Student: The target is the DUF3081 domain-containing protein from Pseudoteredinibacter, and the binder is a nanobody. Both are numbered sequentially along the chain, not by an antibody scheme.
Target sequence: MSSPQDRRRILLAAGLIQAHGHQQDGVYHLDQVQLDKGPDGYQICLHYNGVNLNLGFHHTLNSDAANRRELEAFYDRLDRIIKNYS
Starting nanobody, our first reference: QVQLVESGGGLVQAGGSLRLSCAASGSDLEDWLRGWYRQAPGKQRELVAVIISPDDTAYADSVEGRSTISSDNAKNTVYLQLSSLKPEDTAVYYCNAVDPRGSRPHPGGNYWGQGTQVTVSS

Predicted starting complex, target first:
């Protein structure tokens, strides 16, 4: 279950990647993070360092991170984007 | 195709308030990632606020506490309420919407309005 803080990070980062990133083939790129239109069932799909982080309907959050440390590294990258582009 | 039309901009004195509207047509944008951005002359476009659902919103630090993003899905419209306006808020404000459904990849699916000018006098 995603926390409100995690959802806020994802929402802000997605907006900033869209505003400041470059688009190539329908994918936005900023600071090694990609924002993509994901498969059906997800609203925001982010990719970083081989890991996917997907926000779905009803506050669902899915990731293929191998462990908690990989997931935290992902969120740390999003926090850096939020700090650097706000 | 999807079109976004902003309205509600204008000239306002510092300390005042405005409500911006973004009316969508061509598709139902419920559950899309939608947002407000702004660009002042000579500056890069910056994020103001984003909404994906009624309970999921986020704000840039520069406007937190002074703005509210909301949606009326029955009217296919997103709003940005700005209050305690400052001259630094002077910019063209743009609405954006991103189609979340990726069952078919395409370069589109990211839509922008034409913008509405907000000018805050001191």
């Amino acid at each position: 279950m995603s926390s409100p803080q995690d959802r806020r990070r994802i929402l802000l980062a997605a907006g900033l990647i869209q505003a400041h990133g470059h688009q190539q083939d329908g994918v936005y790129h900023l600071d090694q993070v990609q924002l993509d239109k994901g498969p059906d069932g997800y609203q925001i799909c982010l990719h970083y360092n081989g890991v996917n982080l997907n926000l779905g309907f009803h506050h669902t959050l899915n990731s293929d991170a191998a462990n908690r440390r990989e997931l935290e590294a992902f969120y740390d990258r999003l926090d850096r984007i939020i700090k650097n582009y706000s | 195709q999807v079109q976004l039309v902003e309205s509600g901009g204008g000239l306002v004195q510092a300390g005042g308030s405005l409500r911006l509207s973004c009316a969508a047509s061509g598709s139902d944008l419920e559950d899309w990632l939608r947002g407000w951005y702004r660009q002042a002359p000579g500056k890069q476009r910056e994020l103001v606020a984003v909404i994906i659902s009624p309970d999921d919103t986020a704000y840039a630090d520069s406007v937190e506490g002074r703005s509210t993003i909301s949606s009326d899905n029955a009217k296919n419209t997103v709003y940005l309420q700005l209050s305690s306006l400052k001259p630094e808020d002077t910019a063209v404000y743009y609405c954006n919407a991103v189609d979340p459904r990726g069952s078919r990849p395409h370069p589109g699916g990211n839509y922008w309005g034409q913008g509405t000018q907000v000018t805050v006098s001191s």
Structures and binding outcomes here are all computed; none has been measured.

Student: The first step makes two edits, T57V in CDR2 and D99Q in CDR3. T57 only grazes the target's L11, and D99 only grazes the target's K37. Are these edits likely to hurt the interaction?

Tutor: No, together they are predicted to help, so V57 and Q99 both enter the reference. V57 still only grazes L11, and Q99 has no lasting contact. The visible gain is at the binder's R101, whose side chain now hydrogen-bonds to the backbone of the target's D36 and G38 and rests against D36. The contacts don't show which edit brings this about, or why.

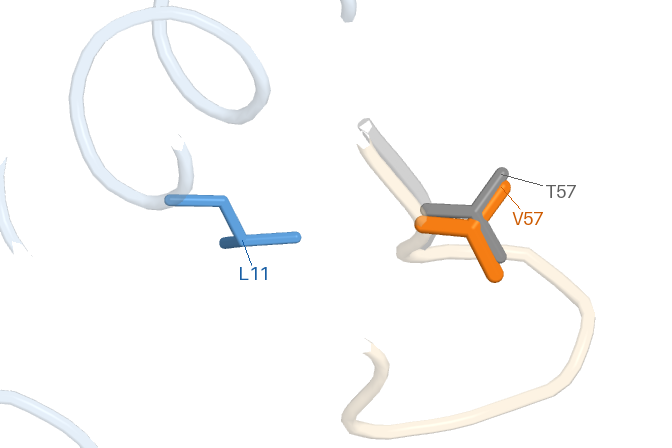
Close-up of T57V near the target's L11, with the old side chain in gray, the new one in orange and the target in blue. Dashes in these pictures mark polar contacts in a single prediction; a bond that most other predictions lack is treated as absent in the text.

Student: Next come Y59W in CDR2 and R101F in CDR3. Y59 lightly touches the target's R8 and L12. R101 does much more: its side chain hydrogen-bonds to the backbone of D36 and G38, pairs its charge with D40 and lies against D36 and C45, while its own backbone bonds with G41 and Y42. In the model, does this pair tighten or loosen the complex?

Tutor: It loosens the complex, by a large predicted margin, and the reference stays as it was. W59 touches the same two residues as lightly as before. F101 merely skims the loop from K37 to Y42. A likely reason is that phenylalanine has no charge to offer D40, though the two edits were not separated.

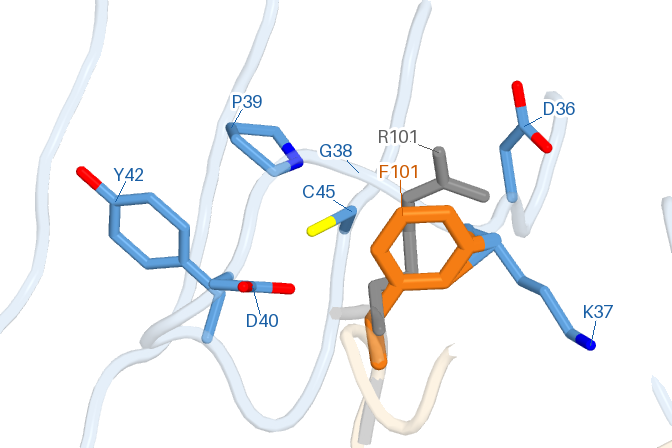
Close-up of R101F, with the target's D36, K37, G38, P39, D40, Y42 and C45.

Student: The third step is a single edit in CDR1, L33Y. L33 sits against the target's I44, one greasy side chain on another. If this variant were made, would it lose grip on the target?

Tutor: Yes, its grip is predicted to loosen greatly, so L33 stays. The model cannot place Y33 with confidence, so there are no new contacts to rely on. Tyrosine is bulkier than leucine and carries a polar hydroxyl, which may suit this greasy spot poorly.

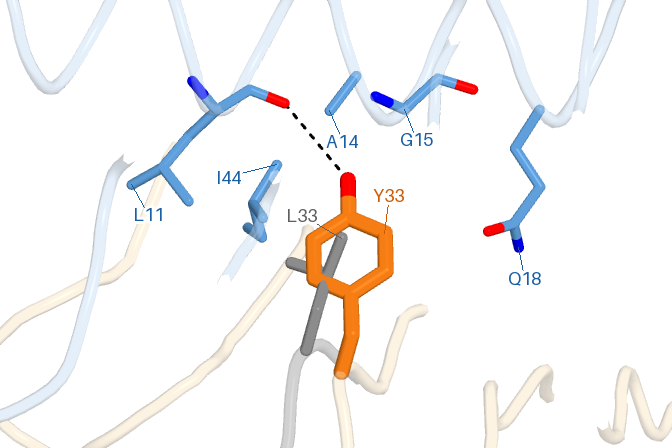
Close-up of L33Y, with the target's L11, A14, G15, Q18 and I44.

Student: Now D56W, in CDR2. D56 forms a salt bridge with the target's R7. Where does the variant land relative to the reference?

Tutor: Above it, by prediction, and W56 is carried forward. The salt bridge is gone, but W56 lies across the target's R7, L11, L55 and H59. There is a cost nearby: L33 and I52 lose their packing on I44, and D55 loses its packing on H59. The probable reason for the net gain is that a large aromatic side chain covers more of this mixed, partly greasy surface than a small acid can.

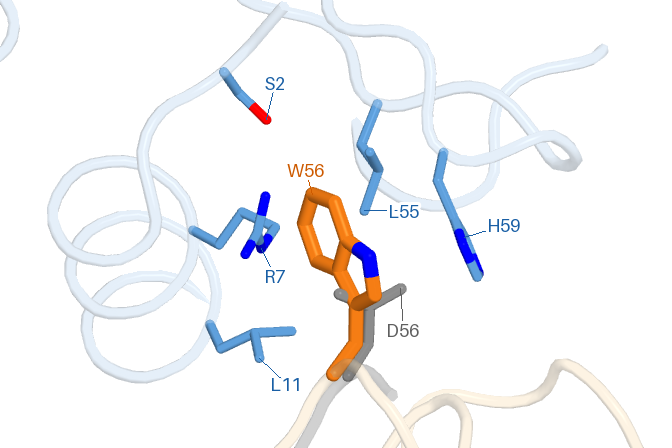
Close-up of D56W, with the target's S2, R7, L11, L55 and H59.

Student: In CDR3, the next edit is V98L. V98 packs against the target's Q18. Is it true that this edit would leave binding unaffected?

Tutor: No, binding is predicted to rise, and L98 joins the reference. L98 keeps the contact with Q18 and adds one with the target's Y28, while I52 regains its packing on I44. Leucine is larger than valine and just as greasy, which probably lets it cover more here.

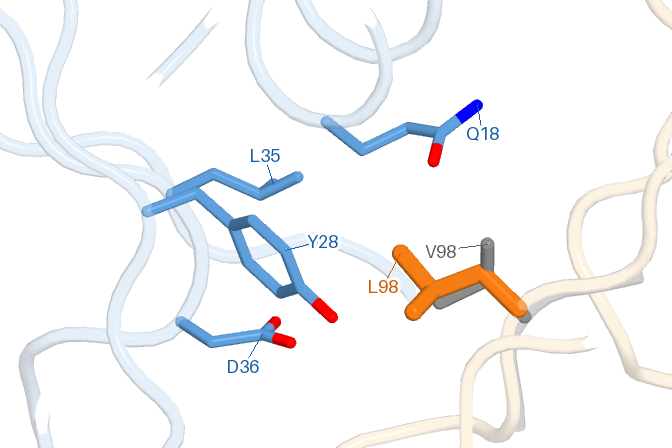
Close-up of V98L, with the target's Q18, Y28, L35 and D36.

Student: Back in CDR2, this step tries Y59H. In the current reference, Y59 hydrogen-bonds to the target's R8 through its backbone. How does the variant stack up on binding?

Tutor: Roughly level with the reference, in the prediction, so the edit is not carried forward. H59 makes the same backbone bond to R8, and W56 picks up a contact with the target's I10. Since the bond comes from the backbone, the side chain probably matters little.

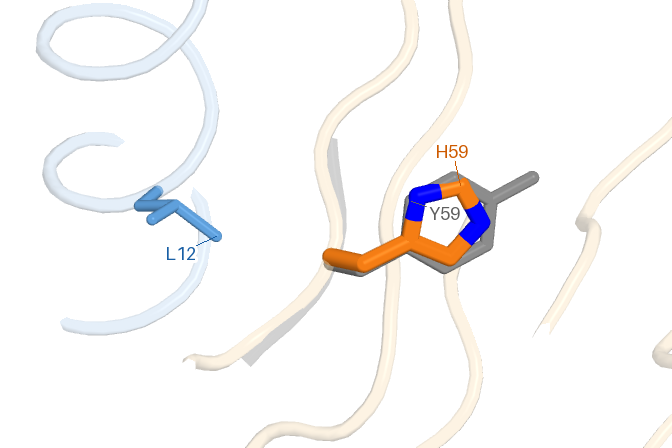
Close-up of Y59H, with the target's L12.

Student: The next edit is P100K, in CDR3. P100 packs on the target's F57. Is swapping it likely to hurt the interaction?

Tutor: Yes, the model expects a large loss, and P100 stays. K100 finds no lasting contact, and D31 in CDR1 also lets go of F57. R101 gains packing on the target's K37, but that evidently doesn't compensate. A charged lysine is likely a poor replacement for proline's greasy face beside an aromatic ring.

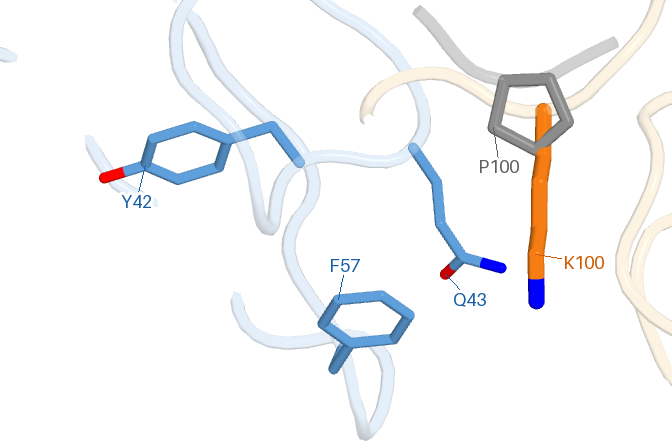
Close-up of P100K, with the target's Y42, Q43 and F57.

Student: This step pairs D31I in CDR1 with W56E in CDR2. D31 hydrogen-bonds to the target's Q43 through its backbone and packs on F57. W56 covers R7, L11, L55 and H59. Does the pair tighten or loosen the modelled complex?

Tutor: It loosens it, again by a large predicted margin, so neither edit is kept. I31 has no lasting contact. E56 forms a salt bridge with R7 and a hydrogen bond to H59, but the whole binder shifts. Y37 loses its hydrogen bond to Q18, R45 its backbone bond to H20, and P100 its packing on F57. Losing tryptophan's broad surface may be part of the reason, but the step can't divide the blame between the two edits.

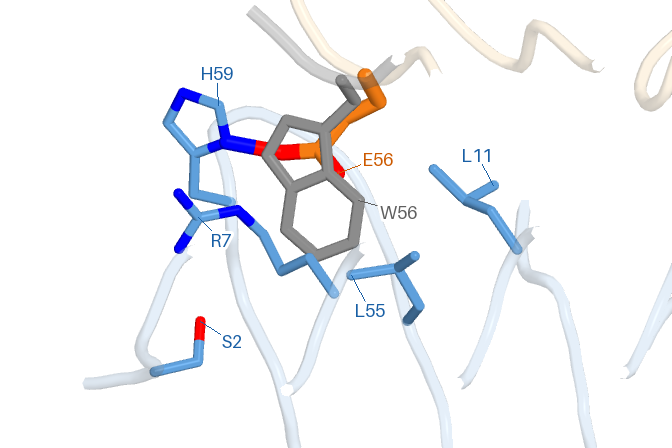
Close-up of W56E, with the target's S2, R7, L11, L55 and H59.

Student: L33Y comes up again, this time on a reference that carries W56 and L98. Here L33 packs on the target's A14 instead of I44. Would the variant lose grip now?

Tutor: Yes, its grip is again predicted to loosen greatly, and L33 remains. As before, Y33 has no position the model trusts. The same inference fits: tyrosine is probably too large or too polar for a place where leucine meets small, greasy neighbors.

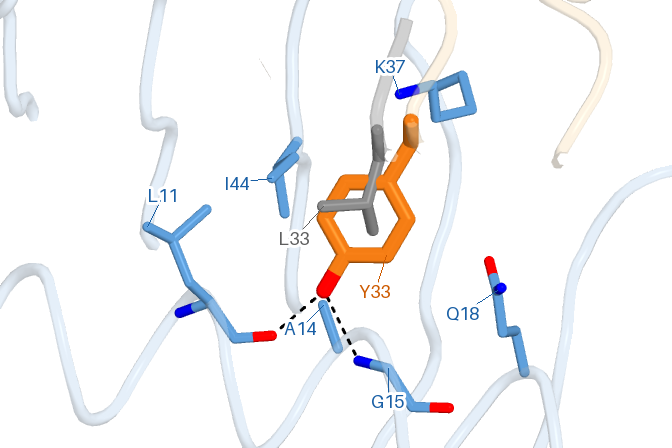
Close-up of L33Y on the later reference, with the target's L11, A14, G15, Q18, K37 and I44.

Student: Further along CDR3, the edit is R104F. R104 has no lasting contact with the target. Where does this variant land?

Tutor: On par with the reference, by prediction, so R104 stays. F104 has no lasting contact either. A side chain that doesn't meet the target probably has little direct say in binding, even when its charge is traded for an aromatic ring.

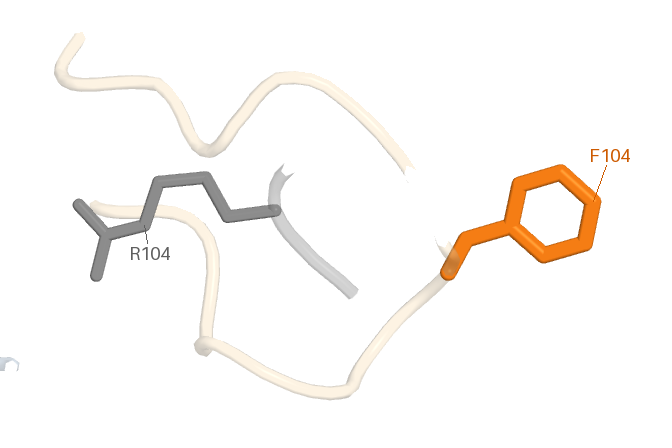
Close-up of R104F, with the old binder laid onto the new pose and no target residue close enough to be drawn.

Student: Now G108N, also in CDR3. G108 just brushes the target's Q23. Would this edit leave binding unaffected?

Tutor: No, binding is predicted to drop, though not as steeply as in the worst steps, and G108 stays. N108 has no lasting contact. The changes show up at R101, which trades its salt bridge with D40 for one with D36, loses its other contacts with D36 and leans on K37. Asparagine adds a side chain where glycine has none, and that may disturb the loop, but the contacts don't prove it.

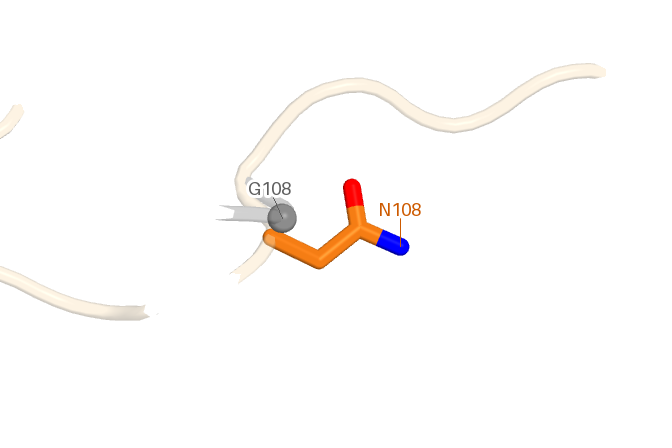
Close-up of G108N, with no target residue close enough to be drawn.

Student: Two edits again: V50W in CDR2 and L98R in CDR3. V50 packs on the target's L11, and L98 on Q18 and Y28. How does the pair stack up against the reference?

Tutor: Far behind it, in the prediction, so V50 and L98 both stay. Neither new side chain can be placed with confidence. Tryptophan is much bulkier than valine, and arginine brings charge to a spot that leucine fills with grease. Either could be responsible, and this step can't say which.

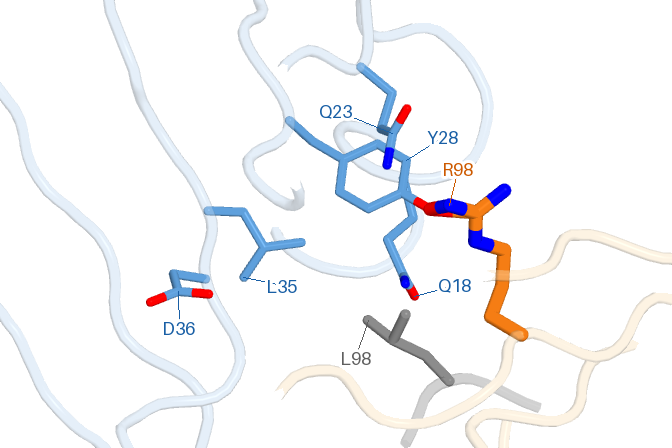
Close-up of L98R, with the target's Q18, Q23, Y28, L35 and D36.

Student: The next pair is L33P in CDR1 and G102R in CDR3. L33 packs on the target's A14, while G102 lightly touches D40, G41 and Y42. Is the pair likely to hurt the interaction?

Tutor: Yes, a large loss is predicted, and neither edit is kept. The model is unsure where P33 and R102 sit. Proline is smaller than leucine and may fill the spot less well, but arginine at 102 is also a big change from glycine, so the cause stays open.

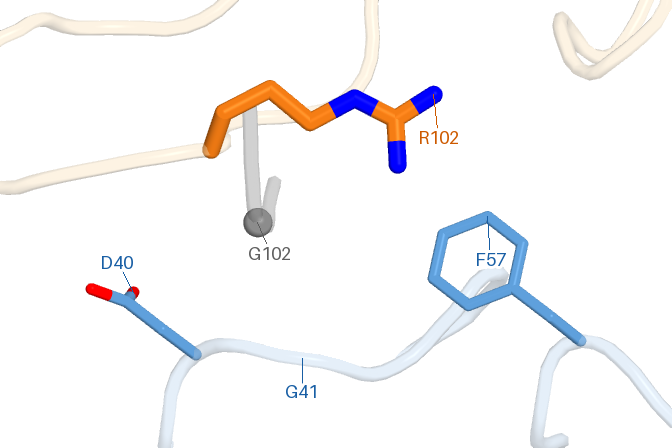
Close-up of G102R, with the variant laid onto the earlier design's pose and the target's D40, G41 and F57.

Student: Near the end of CDR3, the edit is N110G. N110 hydrogen-bonds to the target's Q18 and Y28. Does this tighten or loosen the complex?

Tutor: It loosens the modelled complex, by a clear but not extreme amount, so N110 stays. G110 keeps only a backbone bond to Y28. L98 gains packing on L35, but Y37 loses its bond to Q18, P100 its packing on F57, and R101 its salt bridge with D40. Glycine has no side chain to hydrogen-bond with, which likely explains at least part of the drop.

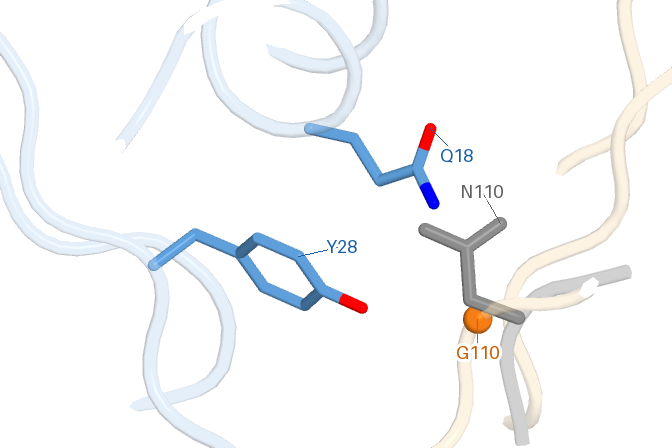
Close-up of N110G, with the target's Q18 and Y28.

Student: This step combines V57I in CDR2 with L98T in CDR3. V57 grazes the target's L11, and L98 packs on Q18 and Y28. Would the variant lose grip?

Tutor: Yes, its grip is predicted to loosen greatly, and the reference is unchanged. I57 grazes L11 just as V57 did. T98 hydrogen-bonds to Q18 and still packs on Y28, but its packing on Q18 is gone. Threonine is smaller and more polar than leucine, so it probably covers this patch less well, although the edits were not tested apart.

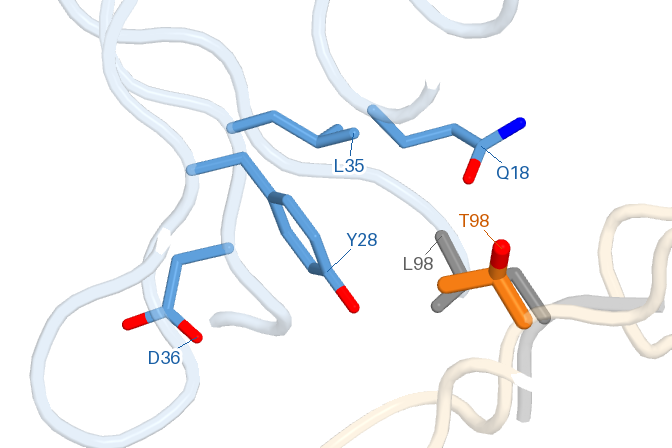
Close-up of L98T, with the target's Q18, Y28, L35 and D36.

Student: And D55E with Y59L, both in CDR2? D55 grazes the target's R7, and Y59 makes its backbone bond to R8. Where does this variant land?

Tutor: On par with the reference, by prediction, so neither edit is adopted. E55 still grazes R7, and L59 keeps the backbone bond to R8. Glutamate preserves the acid's charge, and the bond at 59 doesn't depend on the side chain, so little has probably changed.

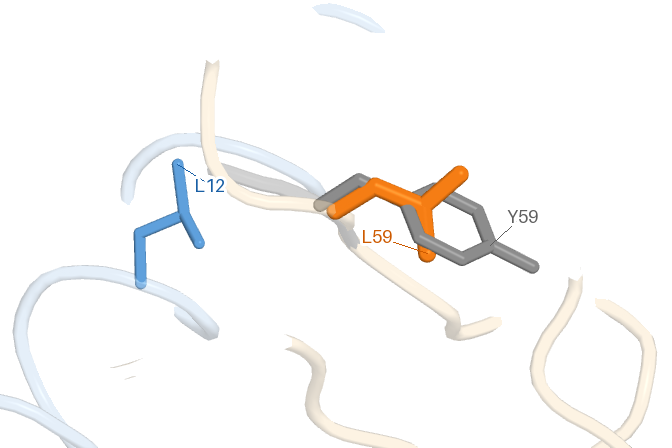
Close-up of Y59L, with the target's L12.

Student: Which design comes out on top, then?

Tutor: The reference as it stood after V98L. It differs from the start by T57V, D99Q, D56W and V98L, and its predicted binding is far better than the starting design's.
Final nanobody: QVQLVESGGGLVQAGGSLRLSCAASGSDLEDWLRGWYRQAPGKQRELVAVIISPDWVAYADSVEGRSTISSDNAKNTVYLQLSSLKPEDTAVYYCNALQPRGSRPHPGGNYWGQGTQVTVSS

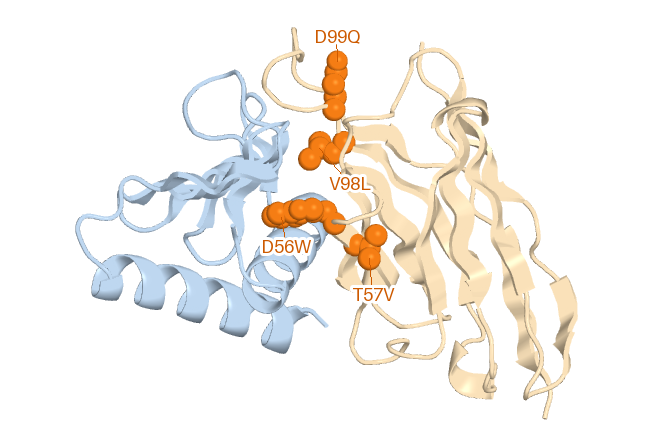
The whole final complex, with the target in pale blue, the binder in pale orange and the side chains that differ from the start as orange spheres.

Student: So what does this target want from a binder?

Tutor: The predictions favor greasy side chains of the right size against the target's helices. Position 33 wants leucine: tyrosine there is predicted to be costly on two different references, and proline fares badly too, though only alongside G102R. Position 98 favors leucine over valine, and the steps that put arginine or threonine there fall far behind, each with a second edit. V50 packs on L11, but its only replacement, tryptophan, was tried together with L98R.

At 56, a broad aromatic is favored over an acid. D56W gains by itself, and the step that returns an acid there loses heavily, though it also changes D31.

The target's loop from D36 to D40 calls for a positive charge with hydrogen-bonding ability, which R101 supplies. Phenylalanine there looks poor, with the caveat that Y59W came with it. Next to R101, P100 should stay greasy against F57, since lysine alone is predicted to cost a lot. N110 should keep a side chain that can hydrogen-bond to Q18 and Y28, and G108 is best left without a side chain.

Some positions are forgiving. Histidine at 59 and phenylalanine at 104 change little, and so does the D55E and Y59L pair. V57 and Q99 help as a pair, for reasons the contacts don't reveal. Y37, L47, I52 and A58 also touch the target in the final model, but no edit tested them, so their importance is only suggested.

What to avoid, then, is polar or charged replacements at the greasy contacts, extra bulk at 33, and giving up the arginine that faces the acidic loop.